# Tuning an antibody against a Bradyrhizobium DUF6894 protein

The target was a DUF6894 domain-containing protein from Bradyrhizobium, and the sequence used may cover just one domain of it.

Target: MRRYHFDLVDTNSVTDAGGALLADDDQARNVARDLAQEVRETRPQLVGRGYGISVRAANGAEVFRVEIDPKKENGR

The binder was an antibody Fv, with residues numbered sequentially along each of its VH and VL chains.

Starting design: VH: EVQLQESGPSLVKPSQTLSLTCSVTGDSITSGYWSWIRKFPGNKLEYMGYIDYDGDTYYHPSLKSRISITRDTSKNQYYLQLNSVTTEDTATYYCARGSTDYWGQGTSVTVSS VL: DIVLTQSPATLSVTPGDSVSLSCRASQSVGEKLHWYQQKSHESPRLLIKYAYLDMSGIPSRFSGSGSGTDFTLSINSVETEDFGMYFCQQSSNKPLTFGGGTKLEIK

This is the structural model for those sequences.
């Protein structure tokens, strides 16, 4: 189990979106996709403005990022 | 900080209309979804419905014939109207931001003769 | 409608105990299961969303696990401020539904 941290980010800001103890990077990516979908559904005014979900490991390093705008992988 | 505050009557007679107001500060009701939720005696919670950023609504099917959720964007307020109430509508009513991460303090409504 | 069954209905513990609260869905909700705390005379507070994600400002002693139909909220070393009601809620299907709650009370 590994600790992951999730932030809603754009060019100039970071907003804490939570943390979770997860099995691996694949599970963390699924959580980030769920968060990105939630942002698109509940805050559509943020779509198209370069927002993403930054996923960080316990050492603070970003391991990957899920864009809230990339529609190809999320089916919309 | 986002804050929501319910207001309205605490007592409504059967067959009348319950009308509640949610006043929102710290966020715009033209962004996202804005919900009404109620808690019955006995701690049962029911998600009643929402109004979204475009003014479109969703209602719980059991309430659809008598519920209306509306808004006034100039006041940053949204409203619950529940028609033809019975004693079974006695509950604490909450407004909440759509992801339900911010809730109002709740308002207790009793439906009684 | 998706029915969420929470167990136990009441859980009596001493501060310092570690506990697990269960939520079982009548059909799969994937990971779209959320946990709320409601203390006496307060509004519900979102603790965990998407089964695992602890919200900002929530003490680290709270954690969520599960997927599909079986979900758990764990509280490691219960503190006196933790007593109250705990609800699960699903957002997979409309209507959105809540569980019946678990009361966490002092032994």
């Amino acid at each position: 189990m590994r600790r992951y941290h999730f932030d809603l980010v754009d060019t100039n800001s970071v907003t804490d979106a939570g943390g979770a103890l997860l099995a691996d990077d694949d599970q963390a990516r699924n959580v980030a996709r769920d968060l990105a979908q939630e942002v698109r559904e509940t805050r559509p005014q943020l779509v198209g403005r370069g927002y993403g979900i930054s996923v960080r490991a316990a050492n603070g390093a970003e391991v990957f990022r899920v864009e809230i705008d990339p529609k190809k992988e999320n089916g919309r | 900080e986002v804050q929501l505050q319910e207001s309205g009557p605490s007592l409504v007679k059967p067959s009348q209309t319950l009308s509640l107001t949610c006043s929102v500060t710290g966020d715009s009701i033209t962004s996202g979804y804005w919900s009404w939720i109620r808690k019955f005696p006995g701690n049962k919670l029911e998600y009643m419905g929402y109004i979204d950023y475009d003014g479109d609504t969703y209602y719980h099917p059991s309430l659809k014939s008598r519920i209306s959720i509306t808004r006034d964007t100039s006041k940053n307020q949204y409203y619950l109207q529940l028609n033809s109430v019975t004693t079974e509508d006695t509950a604490t009513y909450y407004c909440a931001r759509g992801s339900t991460d911010y809730w109002g303090q709740g308002t207790s409504v009793t439906v009684s003769s | 409608d998706i029915v969420l069954t929470q167990s136990p209905a009441t859980l009596s513990v001493t501060p310092g105990d570690s506990v697990s609260l269960s939520c079982r869905a009548s059909q799969s909700v994937g990971e779209k299961l959320h946990w709320y705390q409601q203390k006496s005379h307060e509004s519900p507070r979102l603790l965990i969303k998407y089964a695992y994600l602890d919200m900002s400002g929530i003490p680290s002693r709270f954690s969520g696990s599960g997927s599909g139909t079986d979900f758990t909220l764990s509280i490691n070393s219960v503190e006196t401020e933790d007593f109250g009601m705990y609800f699960c809620q699903q957002s997979s299907n409309k209507p959105l539904t809540f569980g019946g709650g678990t009361k966490l009370e002092i032994k």

The site on the target spanned strand residues F6, D16 to A20 and L22, helical residues V31, D34, L35, E38, E41, T42, P44 and Q45, and loop residue R43. It offered both hydrophobic surface and several acidic side chains.

Nothing was tested in the lab: all structures and effects on binding are a model's predictions. A script chose the mutations, and each mutant was compared with the template, the best design up to that point. Binder residues are marked VH or VL below.

## 1. VH Y53N

This mutation swapped an aromatic ring in CDR-H2 for a small amide. The starting design had no reliable placement on the target, so VH Y53 had no known partners. The mutant scored level with the template and was set aside. Its placement was just as uncertain.

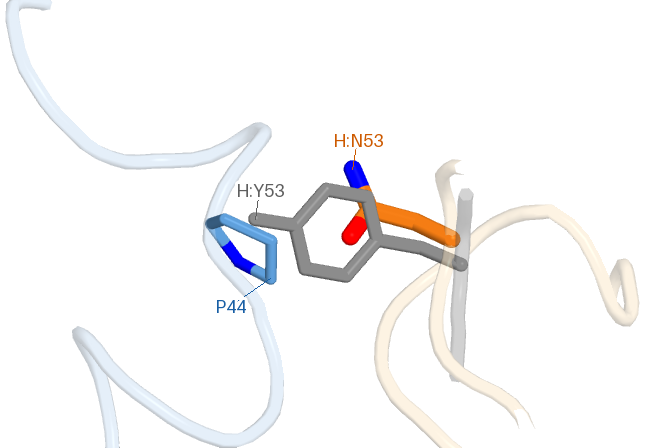
VH Y53N near target P44, with the old side chain in gray, the new one in orange and target residues in blue. Each close-up shows one of several predicted models, with close polar atoms joined by dashes; the text goes by what most predictions agree on, which may be fewer bonds.

## 2. VH Y53D, VL E31Y and VL L96Y

An acid entered CDR-H2, while tyrosines entered CDR-L1 and CDR-L3, all at positions without established contacts. The combination was expected to hurt binding and was dropped. No dependable pose emerged to show which mutation mattered.

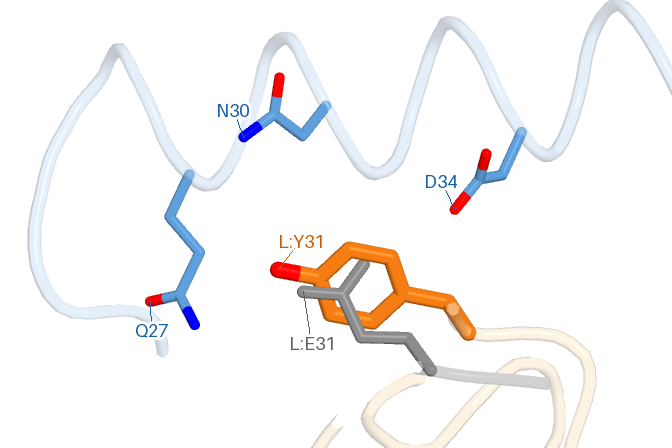
VL E31Y with target Q27, N30 and D34.

## 3. VH R97G

VH R97, at the base of CDR-H3 and with no assignable target contacts, became glycine. The mutant was inferior by the score, so the arginine stayed. The complex remained unresolved, but arginine here often supports the loop, and glycine may have loosened it.

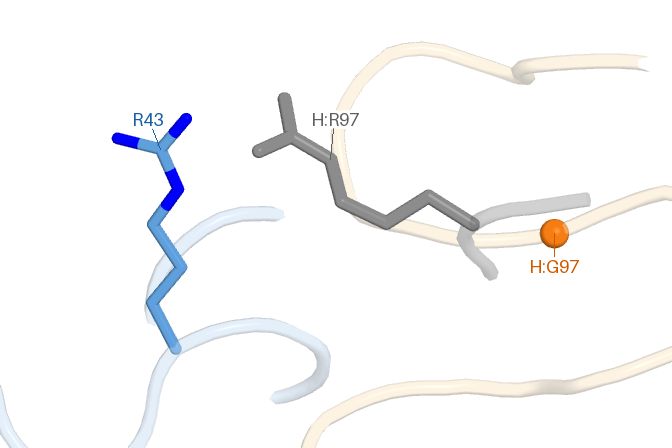
VH R97G beside target R43.

## 4. VH Y33V, VH W34Q and VL Y52F

Two CDR-H1 aromatics shrank, and a CDR-L2 tyrosine lost its hydroxyl. Their original contacts were unknown. This mutant scored below the template and was discarded, again without a trustworthy pose. Losing a tryptophan that usually faces into the domain could have been costly, though that mutation was not isolated.

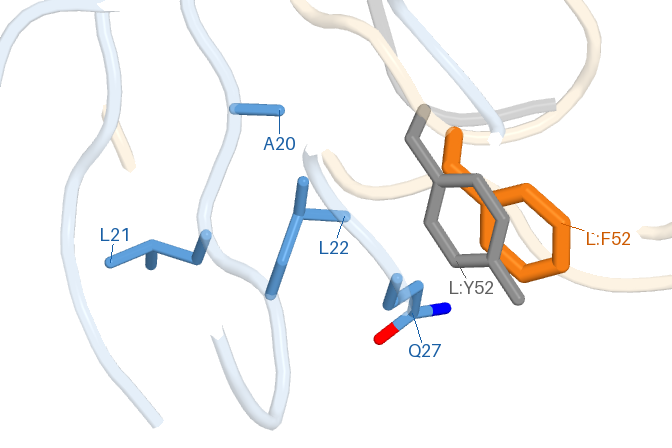
VL Y52F with target A20, L21, L22 and Q27.

## 5. VH Y33T

Threonine replaced VH Y33 in CDR-H1, whose partners were still undefined. Predicted binding hardly moved, and the template stood. The smaller side chain did not settle the antibody into a clear position.

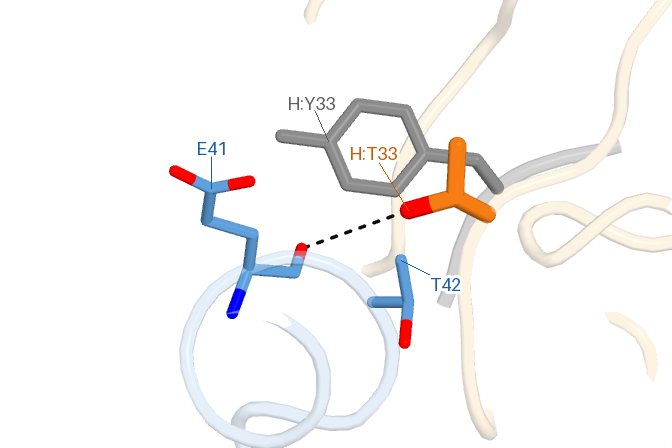
VH Y33T near target E41 and T42.

## 6. VH G32D, VH R97G and VL Y52K

These mutations altered charge in CDR-H1, CDR-H3 and CDR-L2, where no contacts could yet be assigned. They were predicted to diminish binding and were not kept. The pose stayed doubtful. VH R97G had been unfavorable alone, so it may have contributed.

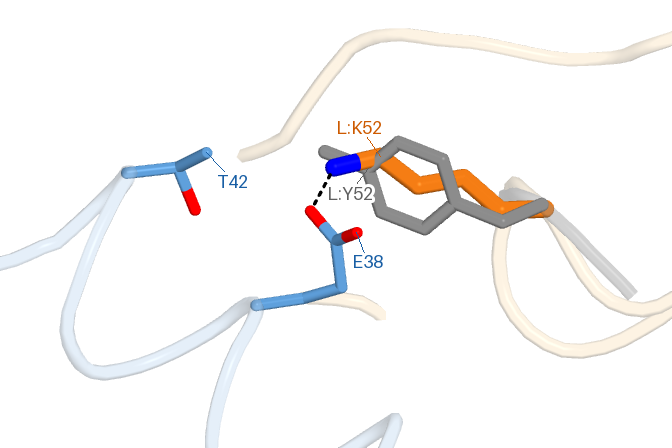
VL Y52K with target E38 and T42, with the old binder overlaid on the new pose.

## 7. VH S99P and VL D54L

A CDR-H3 serine became proline and a CDR-L2 aspartate became leucine, neither having had defined partners. The pair was predicted to stabilize the complex, and this mutant became the template.

A credible pose now appeared. VL L54 formed a backbone-to-backbone hydrogen bond with target G19, while VH P99 made no consistent contact. That bond does not require leucine, but removing an acid may have eased the approach to an acidic site. Proline may also have stiffened CDR-H3. Their shares could not be separated.

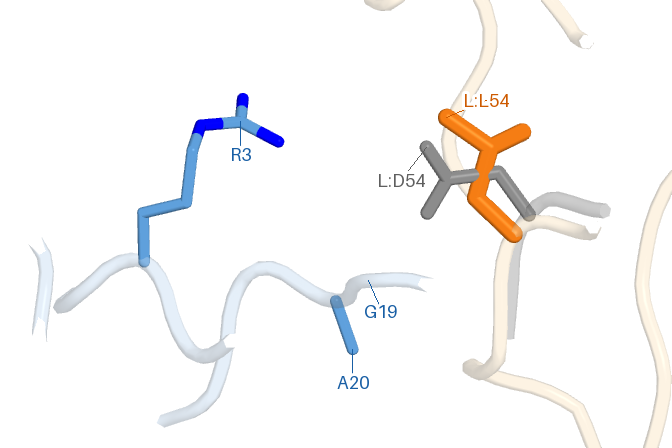
VL D54L with target R3, G19 and A20.

## 8. VH S31D

VH S31 in CDR-H1, which hydrogen-bonded to target Q45, became aspartate. The score was essentially unchanged, and serine was retained. Aspartate only grazed target T42 and Q45, while VH Y33 gained contact with target E41. The lost bond was perhaps minor, or offset by that packing.

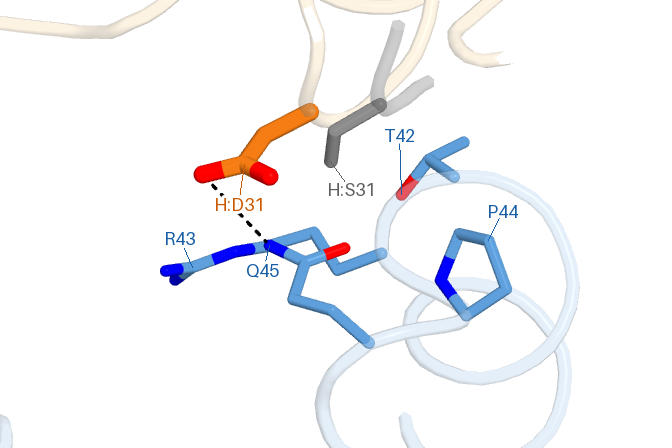
VH S31D with target T42, R43, P44 and Q45.

## 9. VH P99K

Lysine replaced VH P99, which had no persistent hold on the target. This was expected neither to help nor to hurt, so the template remained. Lysine lay against target E38 without forming a salt bridge. Proline itself appeared dispensable.

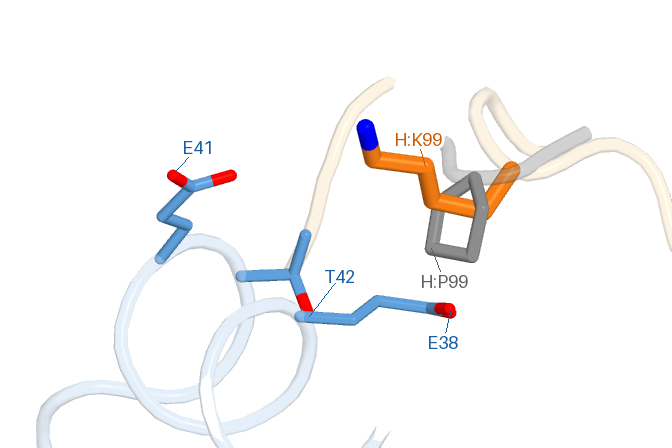
VH P99K with target E38, E41 and T42.

## 10. VH S31M

VH S31, the hydrogen-bond partner of target Q45, was changed to methionine. The mutant scored on a par with the template and was not adopted. Methionine packed against Q45 instead. With serine, aspartate and methionine all comparable, this position seemed permissive.

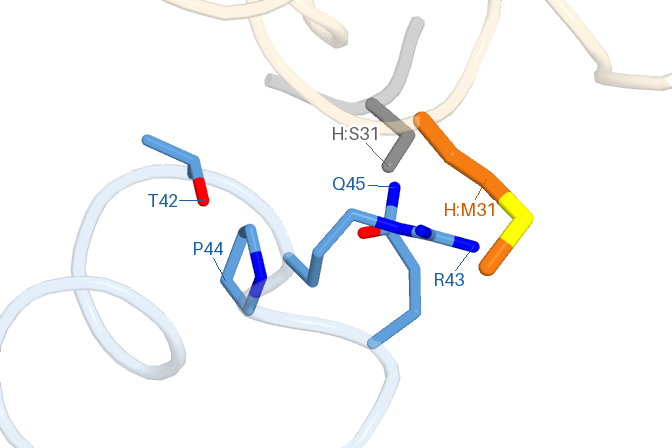
VH S31M with target T42, R43, P44 and Q45.

## 11. VL E31S

VL E31 in CDR-L1 sat close to another negative charge, target D34, and was mutated to serine. Predicted binding stayed about the same, leaving the template in place. Serine merely brushed D34. Relieving the apparent repulsion was not enough alone, perhaps because solvent already screened it.

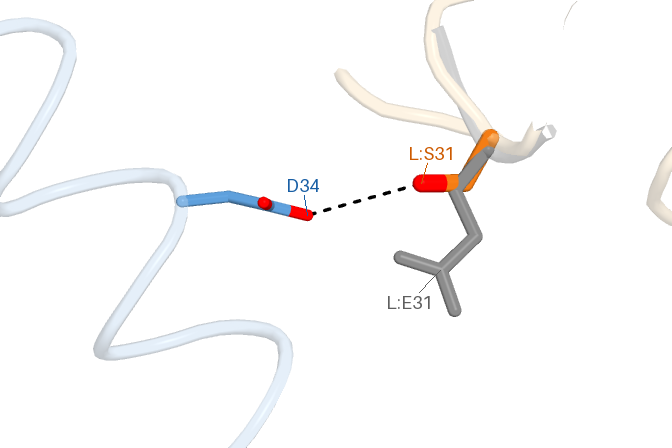
VL E31S beside target D34.

## 12. VH G98D, VH P99S and VL L54D

This mutant added an acid to CDR-H3 and reversed both mutations from mutant 7. VH G98 and P99 had no stable contacts, while VL L54 bonded to the backbone of target G19. The set was predicted to destabilize the complex severely and was rejected.

The defined pose vanished. Two extra negative charges may have suited the acidic site poorly, but no single mutation could be blamed.

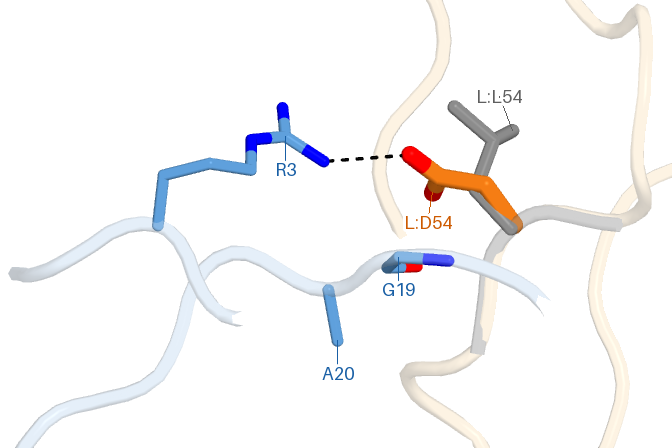
VL L54D with target R3, G19 and A20.

## 13. VL L53Y

Tyrosine replaced VL L53 in CDR-L2, which nestled among target F6, G18, G19, V31 and L35. The mutant scored far below the template, and leucine stayed.

The antibody could no longer be placed reliably. Leucine apparently fitted a snug hydrophobic pocket between strand and helix, where a longer, rigid ring with a polar tip would struggle to fit.

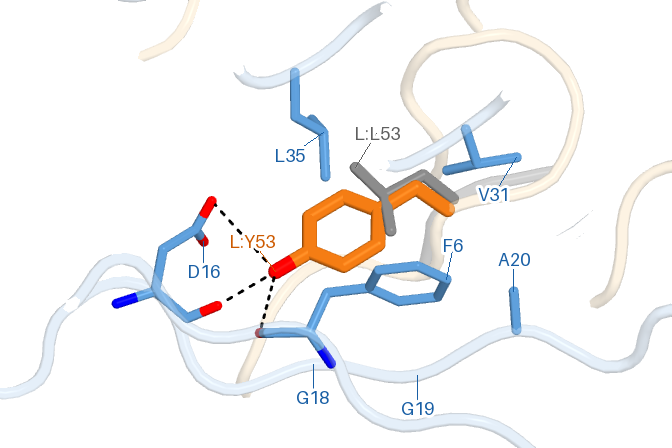
VL L53Y with target F6, D16, G18, G19, A20, V31 and L35.

## 14. VH P99R

VH P99, still without a regular target partner, became arginine. The mutant was neither superior nor inferior by the score and was left behind.

Arginine packed against target E38 and formed a salt bridge with target E41, which VH Y33 now also touched. However, VH S31 lost its hydrogen bond to target Q45. As with lysine, reaching the acidic helix brought no net gain, possibly because exposed charges are already well satisfied by water.

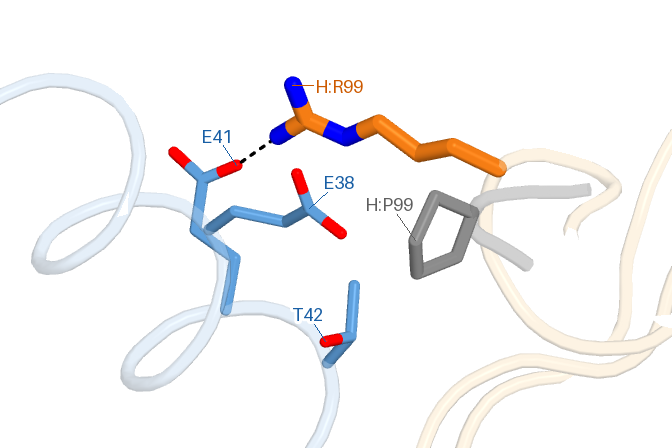
VH P99R with target E38, E41 and T42.

## 15. VH Y33V, VL E31S and VL S92Y

VH Y33 rested on target T42, VL E31 lay near the like-charged target D34, and VL S92 in CDR-L3 had no lasting contact. Changing them to valine, serine and tyrosine was expected to help, and all three entered the template.

VH V33 kept the T42 packing, VL S31 lightly touched D34, and VL Y92 did not engage the target steadily. Since VL E31S had been neutral alone, the gain probably involved the other mutations or the combination.

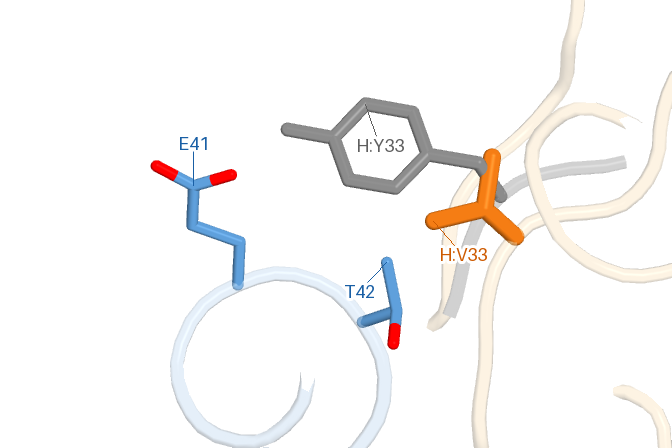
VH Y33V with target E41 and T42.

## 16. VH G98M

Methionine replaced VH G98, a CDR-H3 residue with no sustained target contact. The mutation was predicted to boost binding greatly and was carried forward.

The contacts did not explain this: methionine only skimmed target T42, and VH G32 lost a backbone hydrogen bond to that residue. A nonpolar side chain may have filled space within the antibody or restrained the loop.

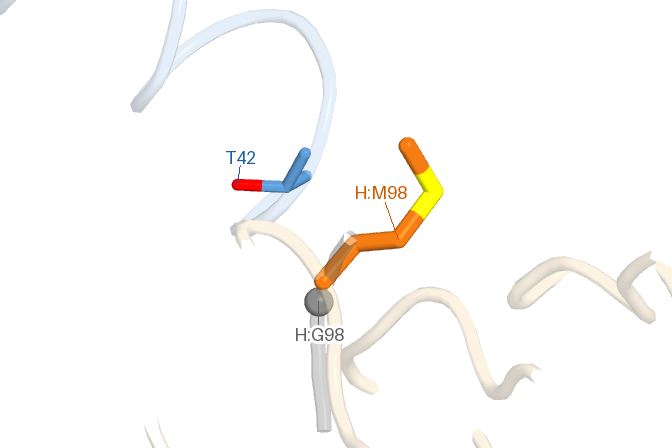
VH G98M beside target T42.

## 17. VL Y52T

VL Y52 in CDR-L2 packed against target L22 and hydrogen-bonded to target Q27. With threonine in its place, the mutant scored above the template and replaced it.

VL T52 kept the L22 contact but not the Q27 bond, and VL S31 gained a hydrogen bond to target D34. A compact side chain may have let the neighboring loops settle closer while still offering L22 a methyl group.

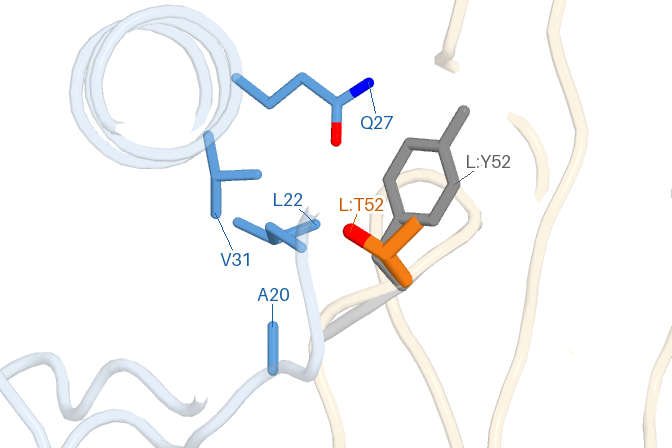
VL Y52T with target A20, L22, Q27 and V31.

## 18. VL T52N

VL T52, lying against target L22, became asparagine. This mutant was markedly inferior by the score, so threonine was kept.

Asparagine still touched L22, so the contacts alone did not account for the drop. Small size was evidently insufficient. Threonine's branched, partly nonpolar shape probably suited this surface better than an amide did.

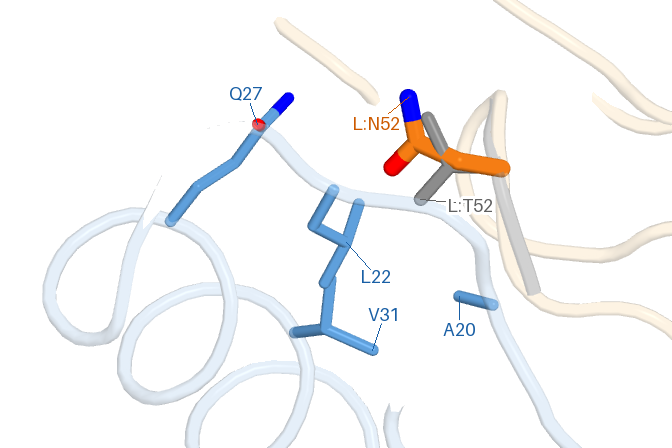
VL T52N with target A20, L22, Q27 and V31.

## What this target wants from a binder

The best design was mutant 17, carrying VH Y33V, G98M and S99P with VL E31S, Y52T, D54L and S92Y. It scored far above the starting design and had a confidently predicted interface.

Final design: VH: EVQLQESGPSLVKPSQTLSLTCSVTGDSITSGVWSWIRKFPGNKLEYMGYIDYDGDTYYHPSLKSRISITRDTSKNQYYLQLNSVTTEDTATYYCARMPTDYWGQGTSVTVSS VL: DIVLTQSPATLSVTPGDSVSLSCRASQSVGSKLHWYQQKSHESPRLLIKYATLLMSGIPSRFSGSGSGTDFTLSINSVETEDFGMYFCQQSYNKPLTFGGGTKLEIK

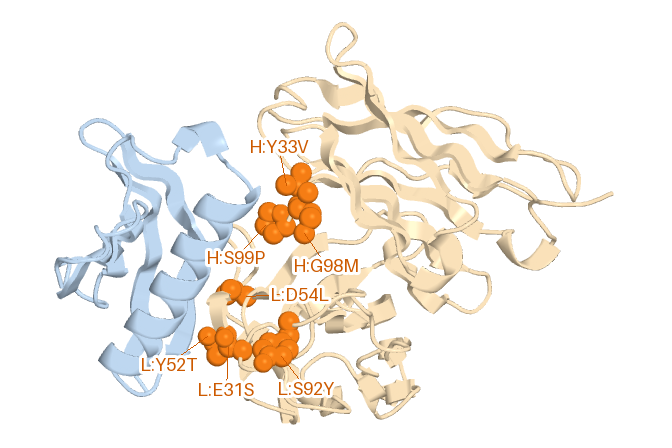
The whole final complex, with the target in pale blue, the binder in pale orange and side chains that differ from the start as orange spheres.

The predictions favored an interface centered on CDR-L2. VL L53 filled the pocket around target F6, V31 and L35, and compact VL T52 met target L22. VL L54 paired with the backbone of target G19, and VL S56 hydrogen-bonded to target D16.

Along the acidic helix, the modelled partners were polar or positive. VL S31 hydrogen-bonded to target D34, while target E38 took a hydrogen bond from VL Y50 and a salt bridge from framework residue VL K49. Of these three positions, only VL 31 was varied.

On the heavy chain, VH V33, Y53 and S31 met target T42, P44 and Q45, respectively, and VH P99 now lay against target E38. VH 31 and 99 tolerated varied side chains, whereas VH 98 strongly favored methionine over glycine despite little direct contact.

The predictions argued against tyrosine at VL 53, asparagine at VL 52 and glycine at VH 97, even though VH R97 ended up near the like-charged target R43. More tentatively, they disfavored acids at VL 54 and VH 98. Above all, they favored well-fitted, largely nonpolar side chains at VL 52, VL 53 and VH 98, while added positive charge at VH 99 earned nothing.